Mutating a minibinder against serine acetyltransferase

The target is serine acetyltransferase from Enterococcus casseliflavus, possibly one domain of it: MILRNLFGKNLSDKYFLLLRHEEYYFNNNNKILEKVYNLRKSKLGVKIGFDFPKNVISSGVSTPHLGSRIISSNAKIGKNFRVYVDVQIGSKNEKAPVIGDNVYIGPGAKLYGDIYIADNIKIGANSVVNRSFTEVGITIAGVPAKKVKDKTPPHPNTTFI

The starting binder, our first parent sequence, has 63 residues: SEEAKILLQAISEVVTDEDETYLGLSKEEIQQLIELLEKFRASDIFSESEYANIDELIKILRQ

Structure prediction before any mutation:
């Protein structure tokens, strides 16, 4: 399993490198090279379950293990985002979550709609988050998600792309 | 031009891969890619083998 974990980390690192190239060319108005990198990113994304749109995710994203992460292009997500498998961040009425820095999202969580998630929030596994949580550093969980713990220290992030 | 050589390799991966990834491009995008490759072809920064690669990529994109 150690070798398979290293192989998975290599694929996720390649994916985010392709995403950052796509963003660079988009932001510099190079439409054809943006498209070249988007195609390379999308091909790898189909294989590993990633669907991260350009200009949504800030630096320092961490995706432990490979597997499904589907994120709306209407979302905005801060630095050091840590997202486990089977997480969906979706739009409702063309609006999607705005997520602060150092947010942790446990496996299977679903976030959607015009909501704000404050910095340093931890979201428990299989939670459904359909409203805003503005208190920095709390833990939320459940269906629908509610505050379950007071402020916690920021999680460490081990991936920097 | 190290950046141009890196870009040539990126384009080659999309055009020549076994999945024919370049078919995800529109006709207009394919033409824009040909135009970029023709600028590379007209430059003086590539090796003989890289110029041959550019010619083959253009041939594939035009079919």
């Amino acid at each position: 399993m150690i070798l398979r974990n290293l192989f998975g980390k290599n694929l996720s690192d390649k994916y985010f490198l392709l995403l950052r190239h796509e963003e660079y060319y988009f932001n510099n108005n190079n439409k054809i090279l943006e498209k070249v990198y988007n195609l390379r990113k999308s091909k790898l994304g189909v294989k590993i379950g990633f669907d991260f749109p350009k200009n949504v995710i800030s630096s320092g994203v961490s995706t432990p293990h490979l597997g499904s992460r589907i994120i709306s292009s209407n979302a905005k997500i801060g630095k050091n985002f840590r997202v486990y498998v089977d997480v969906q961040i979706g739009s409702k009425n063309e609006k999607a979550p705005v997520i602060g820095d150092n947010v942790y999202i446990g496996p299977g969580a679903k976030l959607y709609g015009d909501i704000y998630i404050a910095d340093n929030i931890k979201i428990g596994a299989n939670s459904v988050v359909n409203r805003s949580f503005t208190e920095v550093g709390i833990t939320i969980a459940g269906v629908p998600a509610k505050k379950v713990k007071d402020k916690t220290p920021p999680h460490p992030n081990t991936t920097f792309i | 031009s190290e950046e141009a050589k890196i870009l040539l390799q990126a384009i080659s991966e999309v055009v020549t891969d076994e999945d024919e990834t370049y078919l995800g491009l529109s006709k207009e995008e394919i033409q824009q890619l040909i135009e970029l490759l023709e600028k590379f072809r007209a430059s003086d920064i590539f090796s003989e083998s890289e110029y041959a690669n550019i010619d083959e990529l253009i041939k594939i994109l035009r079919q």

The site is a helical surface where the target's I32, L33 and L39 lie among Y25, Y37 and the positively charged K35, R40 and K43. The binder meets it with its first two helices and the loop between them. Every structure and binding outcome here is computed, not measured.

1. The binder's loop residue L25 rests against the target's K35 and L39. Which way does L25F move binding? Prediction: upward. F25 keeps those partners and adds the target's I32 and V36, probably because a ring covers more nonpolar surface. The binder's G24 also gains a backbone hydrogen bond to K35, though its D19 fits less closely against the target's K43. This mutant becomes the parent sequence.

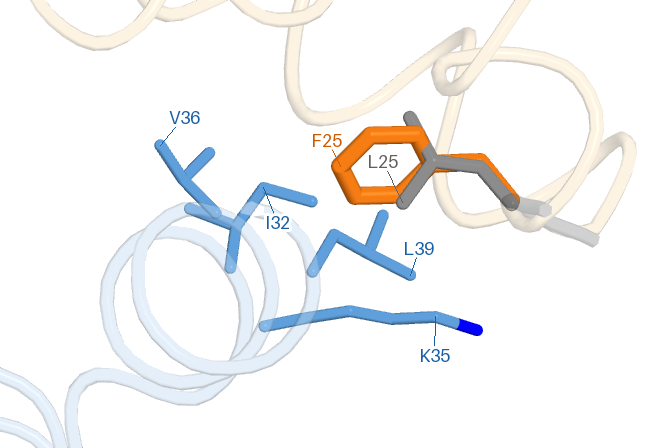
L25F beside the target's I32, K35, V36 and L39, with the old side chain gray, the new one orange and target residues blue. Dashes in these pictures mark polar contacts in a single prediction; some don't hold up in repeat predictions, and the text doesn't count them.

2. In the binder's first helix, A10 touches the target's Y37 and R40, while E35 and S49, in later helices, make no lasting contact. Does A10N+E35A+S49E weaken binding? Prediction: yes, it does. Yet N10 adds hydrogen bonds to Y37 and R40, and the other two positions stay out of contact. The contacts do not explain the loss, and we keep the parent sequence.

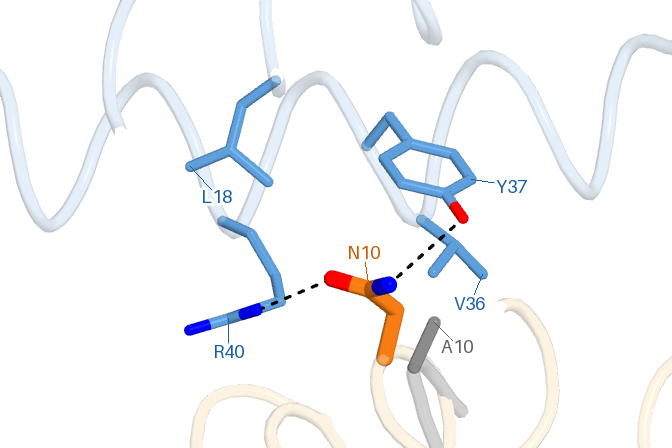
A10N with the target's L18, V36, Y37 and R40.

3. The binder's A10 meets the target's Y37 and R40, V14 meets R40, and F25 covers the patch around V36. Would A10F+V14Y+F25L improve on the parent sequence? Prediction: no, a large setback, with no reliable bound arrangement. The new rings may crowd the first helix, but the mutant also undoes L25F, so we cannot divide the blame.

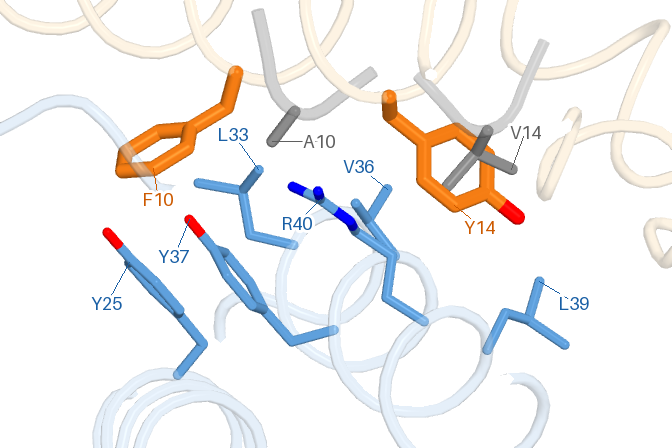
A10F and V14Y with the target's Y25, L33, V36, Y37, L39 and R40.

4. L36, in the binder's second helix, lies against the target's L33. What does L36F do to binding? Prediction: it deteriorates sharply, and the binder cannot be placed with confidence. A rigid ring may be too bulky for the space leucine occupies.

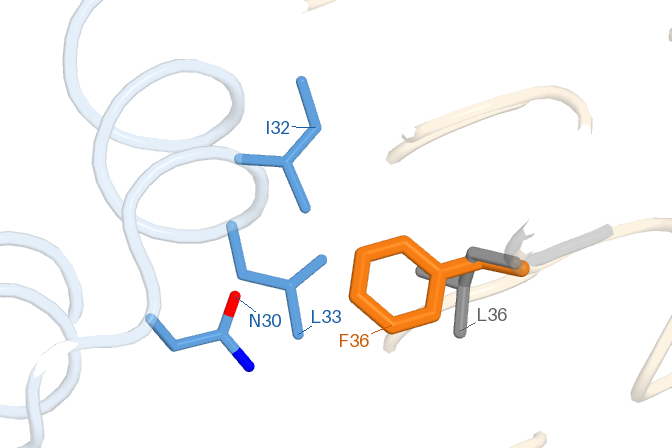
L36F laid onto the earlier design's pose, near the target's N30, I32 and L33.

5. L7, in the binder's first helix, touches the target's Y25 and L33. Is the L7I mutant a weaker binder? Prediction: no, roughly equivalent. I7 loses Y25 but keeps L33, suggesting that either aliphatic shape serves here. The parent sequence stays.

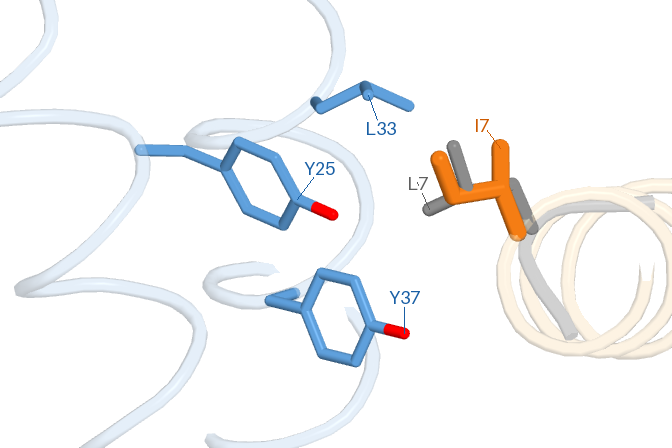
L7I with the target's Y25, L33 and Y37.

6. E29, in the binder's second helix, lies along the target's I32 and K35 and forms a salt bridge with that lysine. Would E29D be an improvement? Prediction: no, a major setback, with no dependable pose. Aspartate keeps the charge but is one carbon shorter, so reach probably matters.

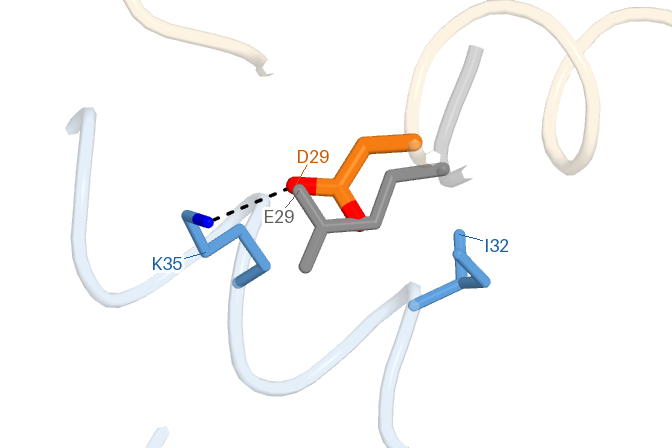
E29D with the target's I32 and K35.

7. The binder's L7 touches the target's Y25 and L33, A10 touches Y37 and R40, and the loop's L23 has no persistent partner. In which direction does L7I+A10N+L23E take binding? Prediction: it improves. I7 keeps only L33, N10 hydrogen-bonds to Y37 and R40, and E23 stays out of contact. The binder's I11 and V14 now reach the target's V36, while its E13 trades a salt bridge with R40 for close packing.

L7I alone made little difference and A10N also appeared in a losing mutant, so no single mutation earns the credit. All three enter the parent sequence.

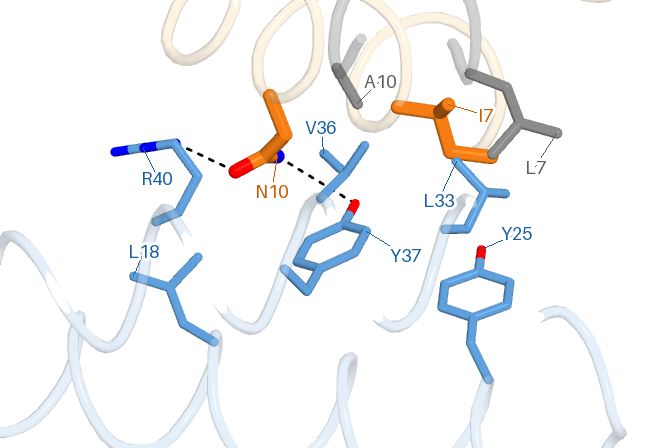
A10N and L7I with the target's L18, Y25, L33, V36, Y37 and R40.

8. G24, in the binder's loop, hydrogen-bonds through its backbone to the target's K35. Does G24S cost us affinity? Prediction: no, binding is stronger, in fact. S24 makes the same bond, so the contacts do not explain the gain, though serine may steady the loop by being less flexible. G24S is carried forward.

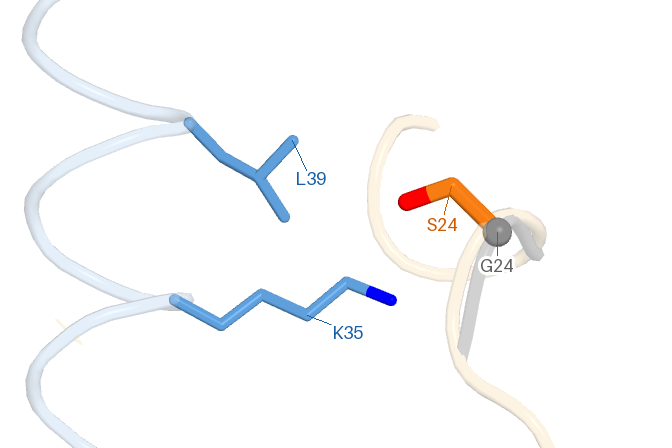
G24S with the target's K35 and L39.

9. The binder's L33, in its second helix, sits against the target's I32. Would we gain by switching to L33I? Prediction: no, a setback. The I32 contact survives, leaving the cause unclear. Isoleucine branches closer to the backbone and may suit this helix less well.

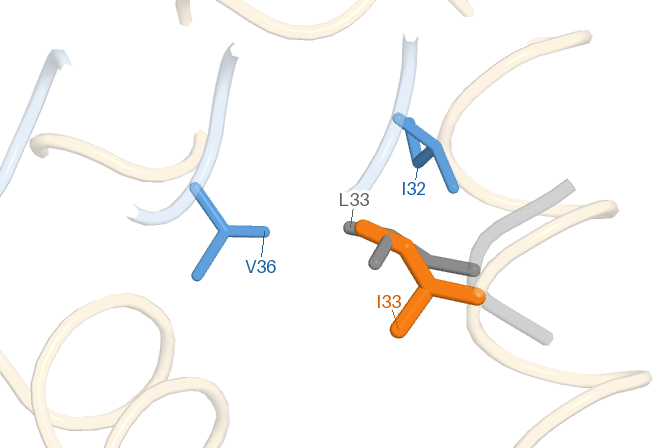
The binder's L33I with the target's I32 and V36.

10. E3, in the binder's first helix, hydrogen-bonds to the target's Y25, F25 covers the patch around V36, and E29 pairs with K35. Where does E3A+F25L+E29I send binding? Prediction: steeply downward, with no trustworthy complex. The mutant removes a hydrogen-bonding group, a ring and a charge partner for K35 together, and any of them could matter.

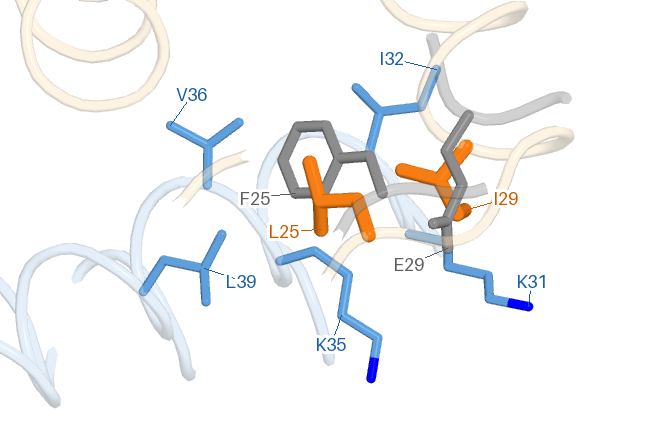
F25L and E29I with the target's K31, I32, K35, V36 and L39.

11. The binder's E3 bonds to the target's Y25, I6 in the same helix only grazes Y37, and E29 meets I32 and K35. Might E3Q+I6L+E29Y bind more weakly? Prediction: yes, much more weakly, and its placement is uncertain. Tyrosine cannot form the salt bridge to K35, a plausible cause that the accompanying mutations prevent us from isolating.

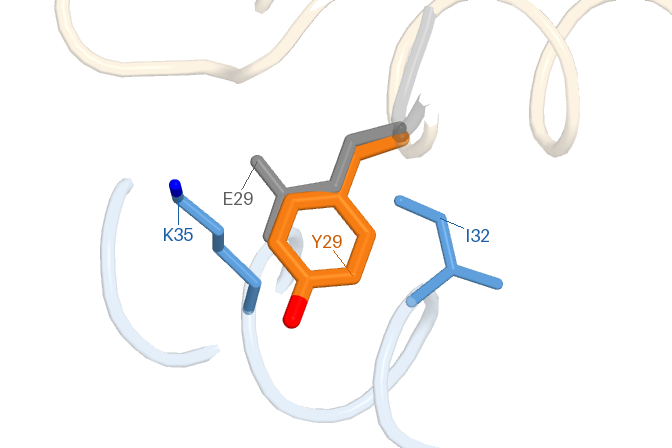
E29Y laid onto the earlier design's pose, beside the target's I32 and K35.

12. The binder's E29 offers both packing against the target's I32 and K35 and a charge opposite the lysine's. Would E29W serve better? Prediction: no, far worse. W29 touches K35 and hydrogen-bonds to the backbone of I32, but the salt bridge is gone. In the binder's loop, T21 loses the target's L39, S24 its bond to K35, and F25 its contact with V36. The bulky ring may be displacing the loop.

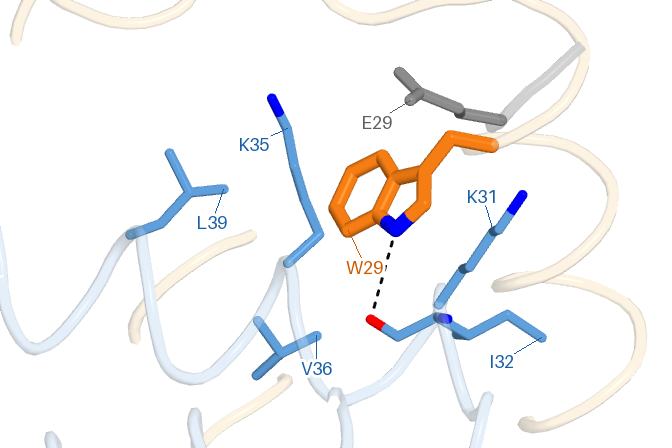
E29W with the target's K31, I32, K35, V36 and L39.

13. The parent sequence has changed since mutant 6, but its E29 still touches the target's I32 and pairs with K35. Which way does E29D shift binding now? Prediction: far downward again, without a credible pose. Failure in both backgrounds supports the idea that charge needs glutamate's length.

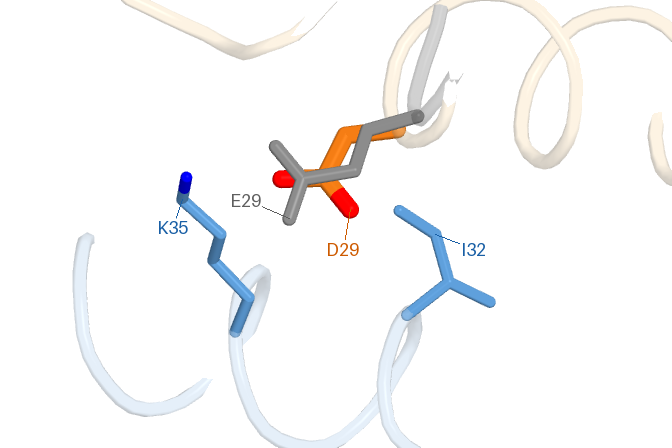
E29D laid onto the earlier design's pose, beside the target's I32 and K35.

14. Glutamine matches the length of the binder's E29, which spans the target's I32 and K35, but is neutral. Does E29Q weaken binding? Prediction: yes, greatly. Q29 still touches I32, but a hydrogen bond replaces both the packing and the salt bridge with K35. Together with E29D, this suggests that length and charge are both needed.

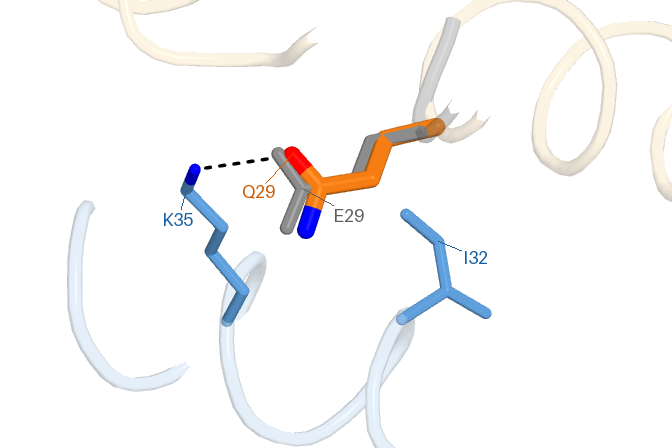
E29Q with the target's I32 and K35.

15. The binder's F25 contacts the target's I32, K35, V36 and L39. Would F25I make a better parent sequence? Prediction: no, a step back. I25 retains only L39, so a smaller hydrophobic side chain apparently cannot span this patch.

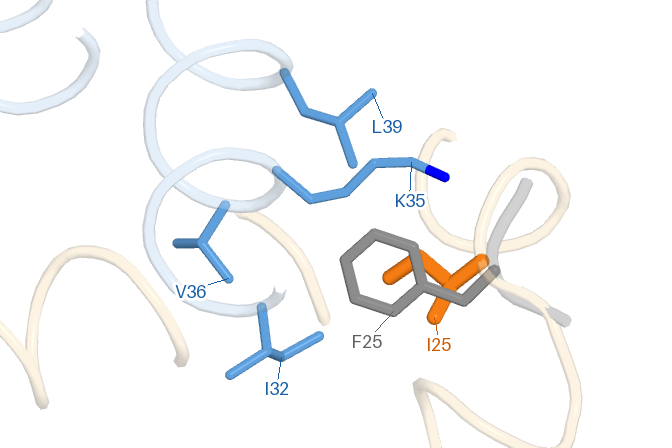
F25I with the target's I32, K35, V36 and L39.

16. With the binder's F25 still covering those same target residues, how does F25L alone change binding? Prediction: it falls a long way. L25 keeps K35 and L39 but misses I32 and V36. The binder's S24 also loses its bond to K35, and E29 no longer nestles against I32 and K35. The ring may therefore help position its neighbors as well as cover surface.

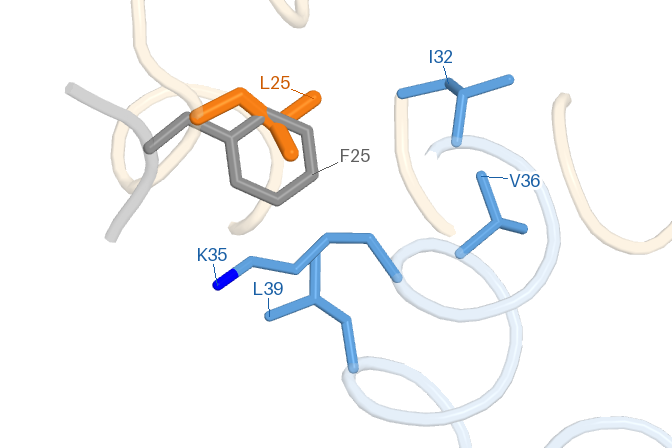
F25L with the target's I32, K35, V36 and L39.

17. The binder's loop residue D17 touches the target's K43 and forms a salt bridge with it. Is D17Q a weaker binder? Prediction: yes, weaker. Q17 stays against K43 without the salt bridge, so the missing charge is the likely cause.

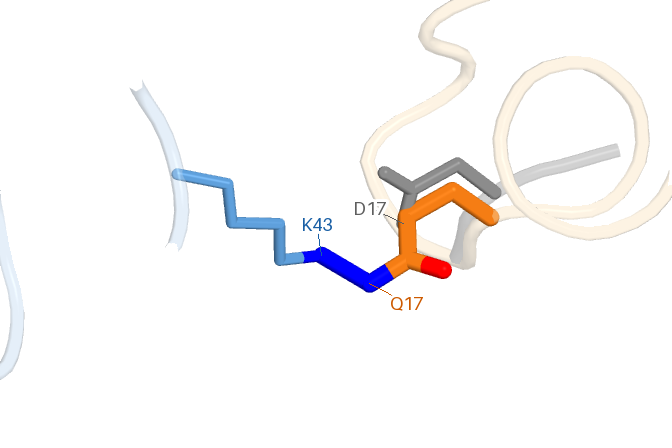
D17Q with the target's K43.

The best design is mutant 8, which carries L7I+A10N+L23E+G24S+L25F. It has a confidently modelled interface and is predicted to bind far better than the starting binder: SEEAKIILQNISEVVTDEDETYESFSKEEIQQLIELLEKFRASDIFSESEYANIDELIKILRQ

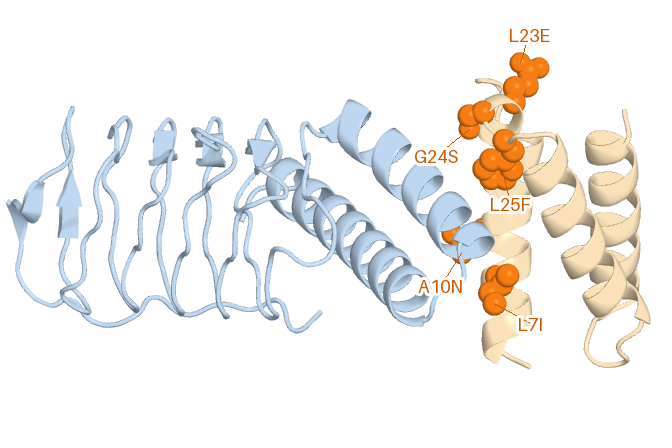
The whole final complex, with the target pale blue, the binder pale orange and the side chains that differ from the start as orange spheres.

So what does this target want? The predictions favor phenylalanine at binder position 25, covering the target's I32, K35, V36 and L39, and glutamate at 29, with the length and charge to pair with K35. They also favor serine over glycine at 24 and aspartate at 17, which joins the binder's D19 in facing the target's K43.

Around these, the predictions favor aliphatic side chains against the target's I32 and L33: leucine at binder positions 33 and 36, and leucine or isoleucine at 7. The binder's N10 offers hydrogen bonds to the target's Y37 and R40, although its benefit, like that of the binder's E23, is never isolated. The changes to avoid, on these predictions, are shrinking the side chain at binder position 25, shortening or neutralizing 29, neutralizing 17, and placing isoleucine at 33 or phenylalanine at 36.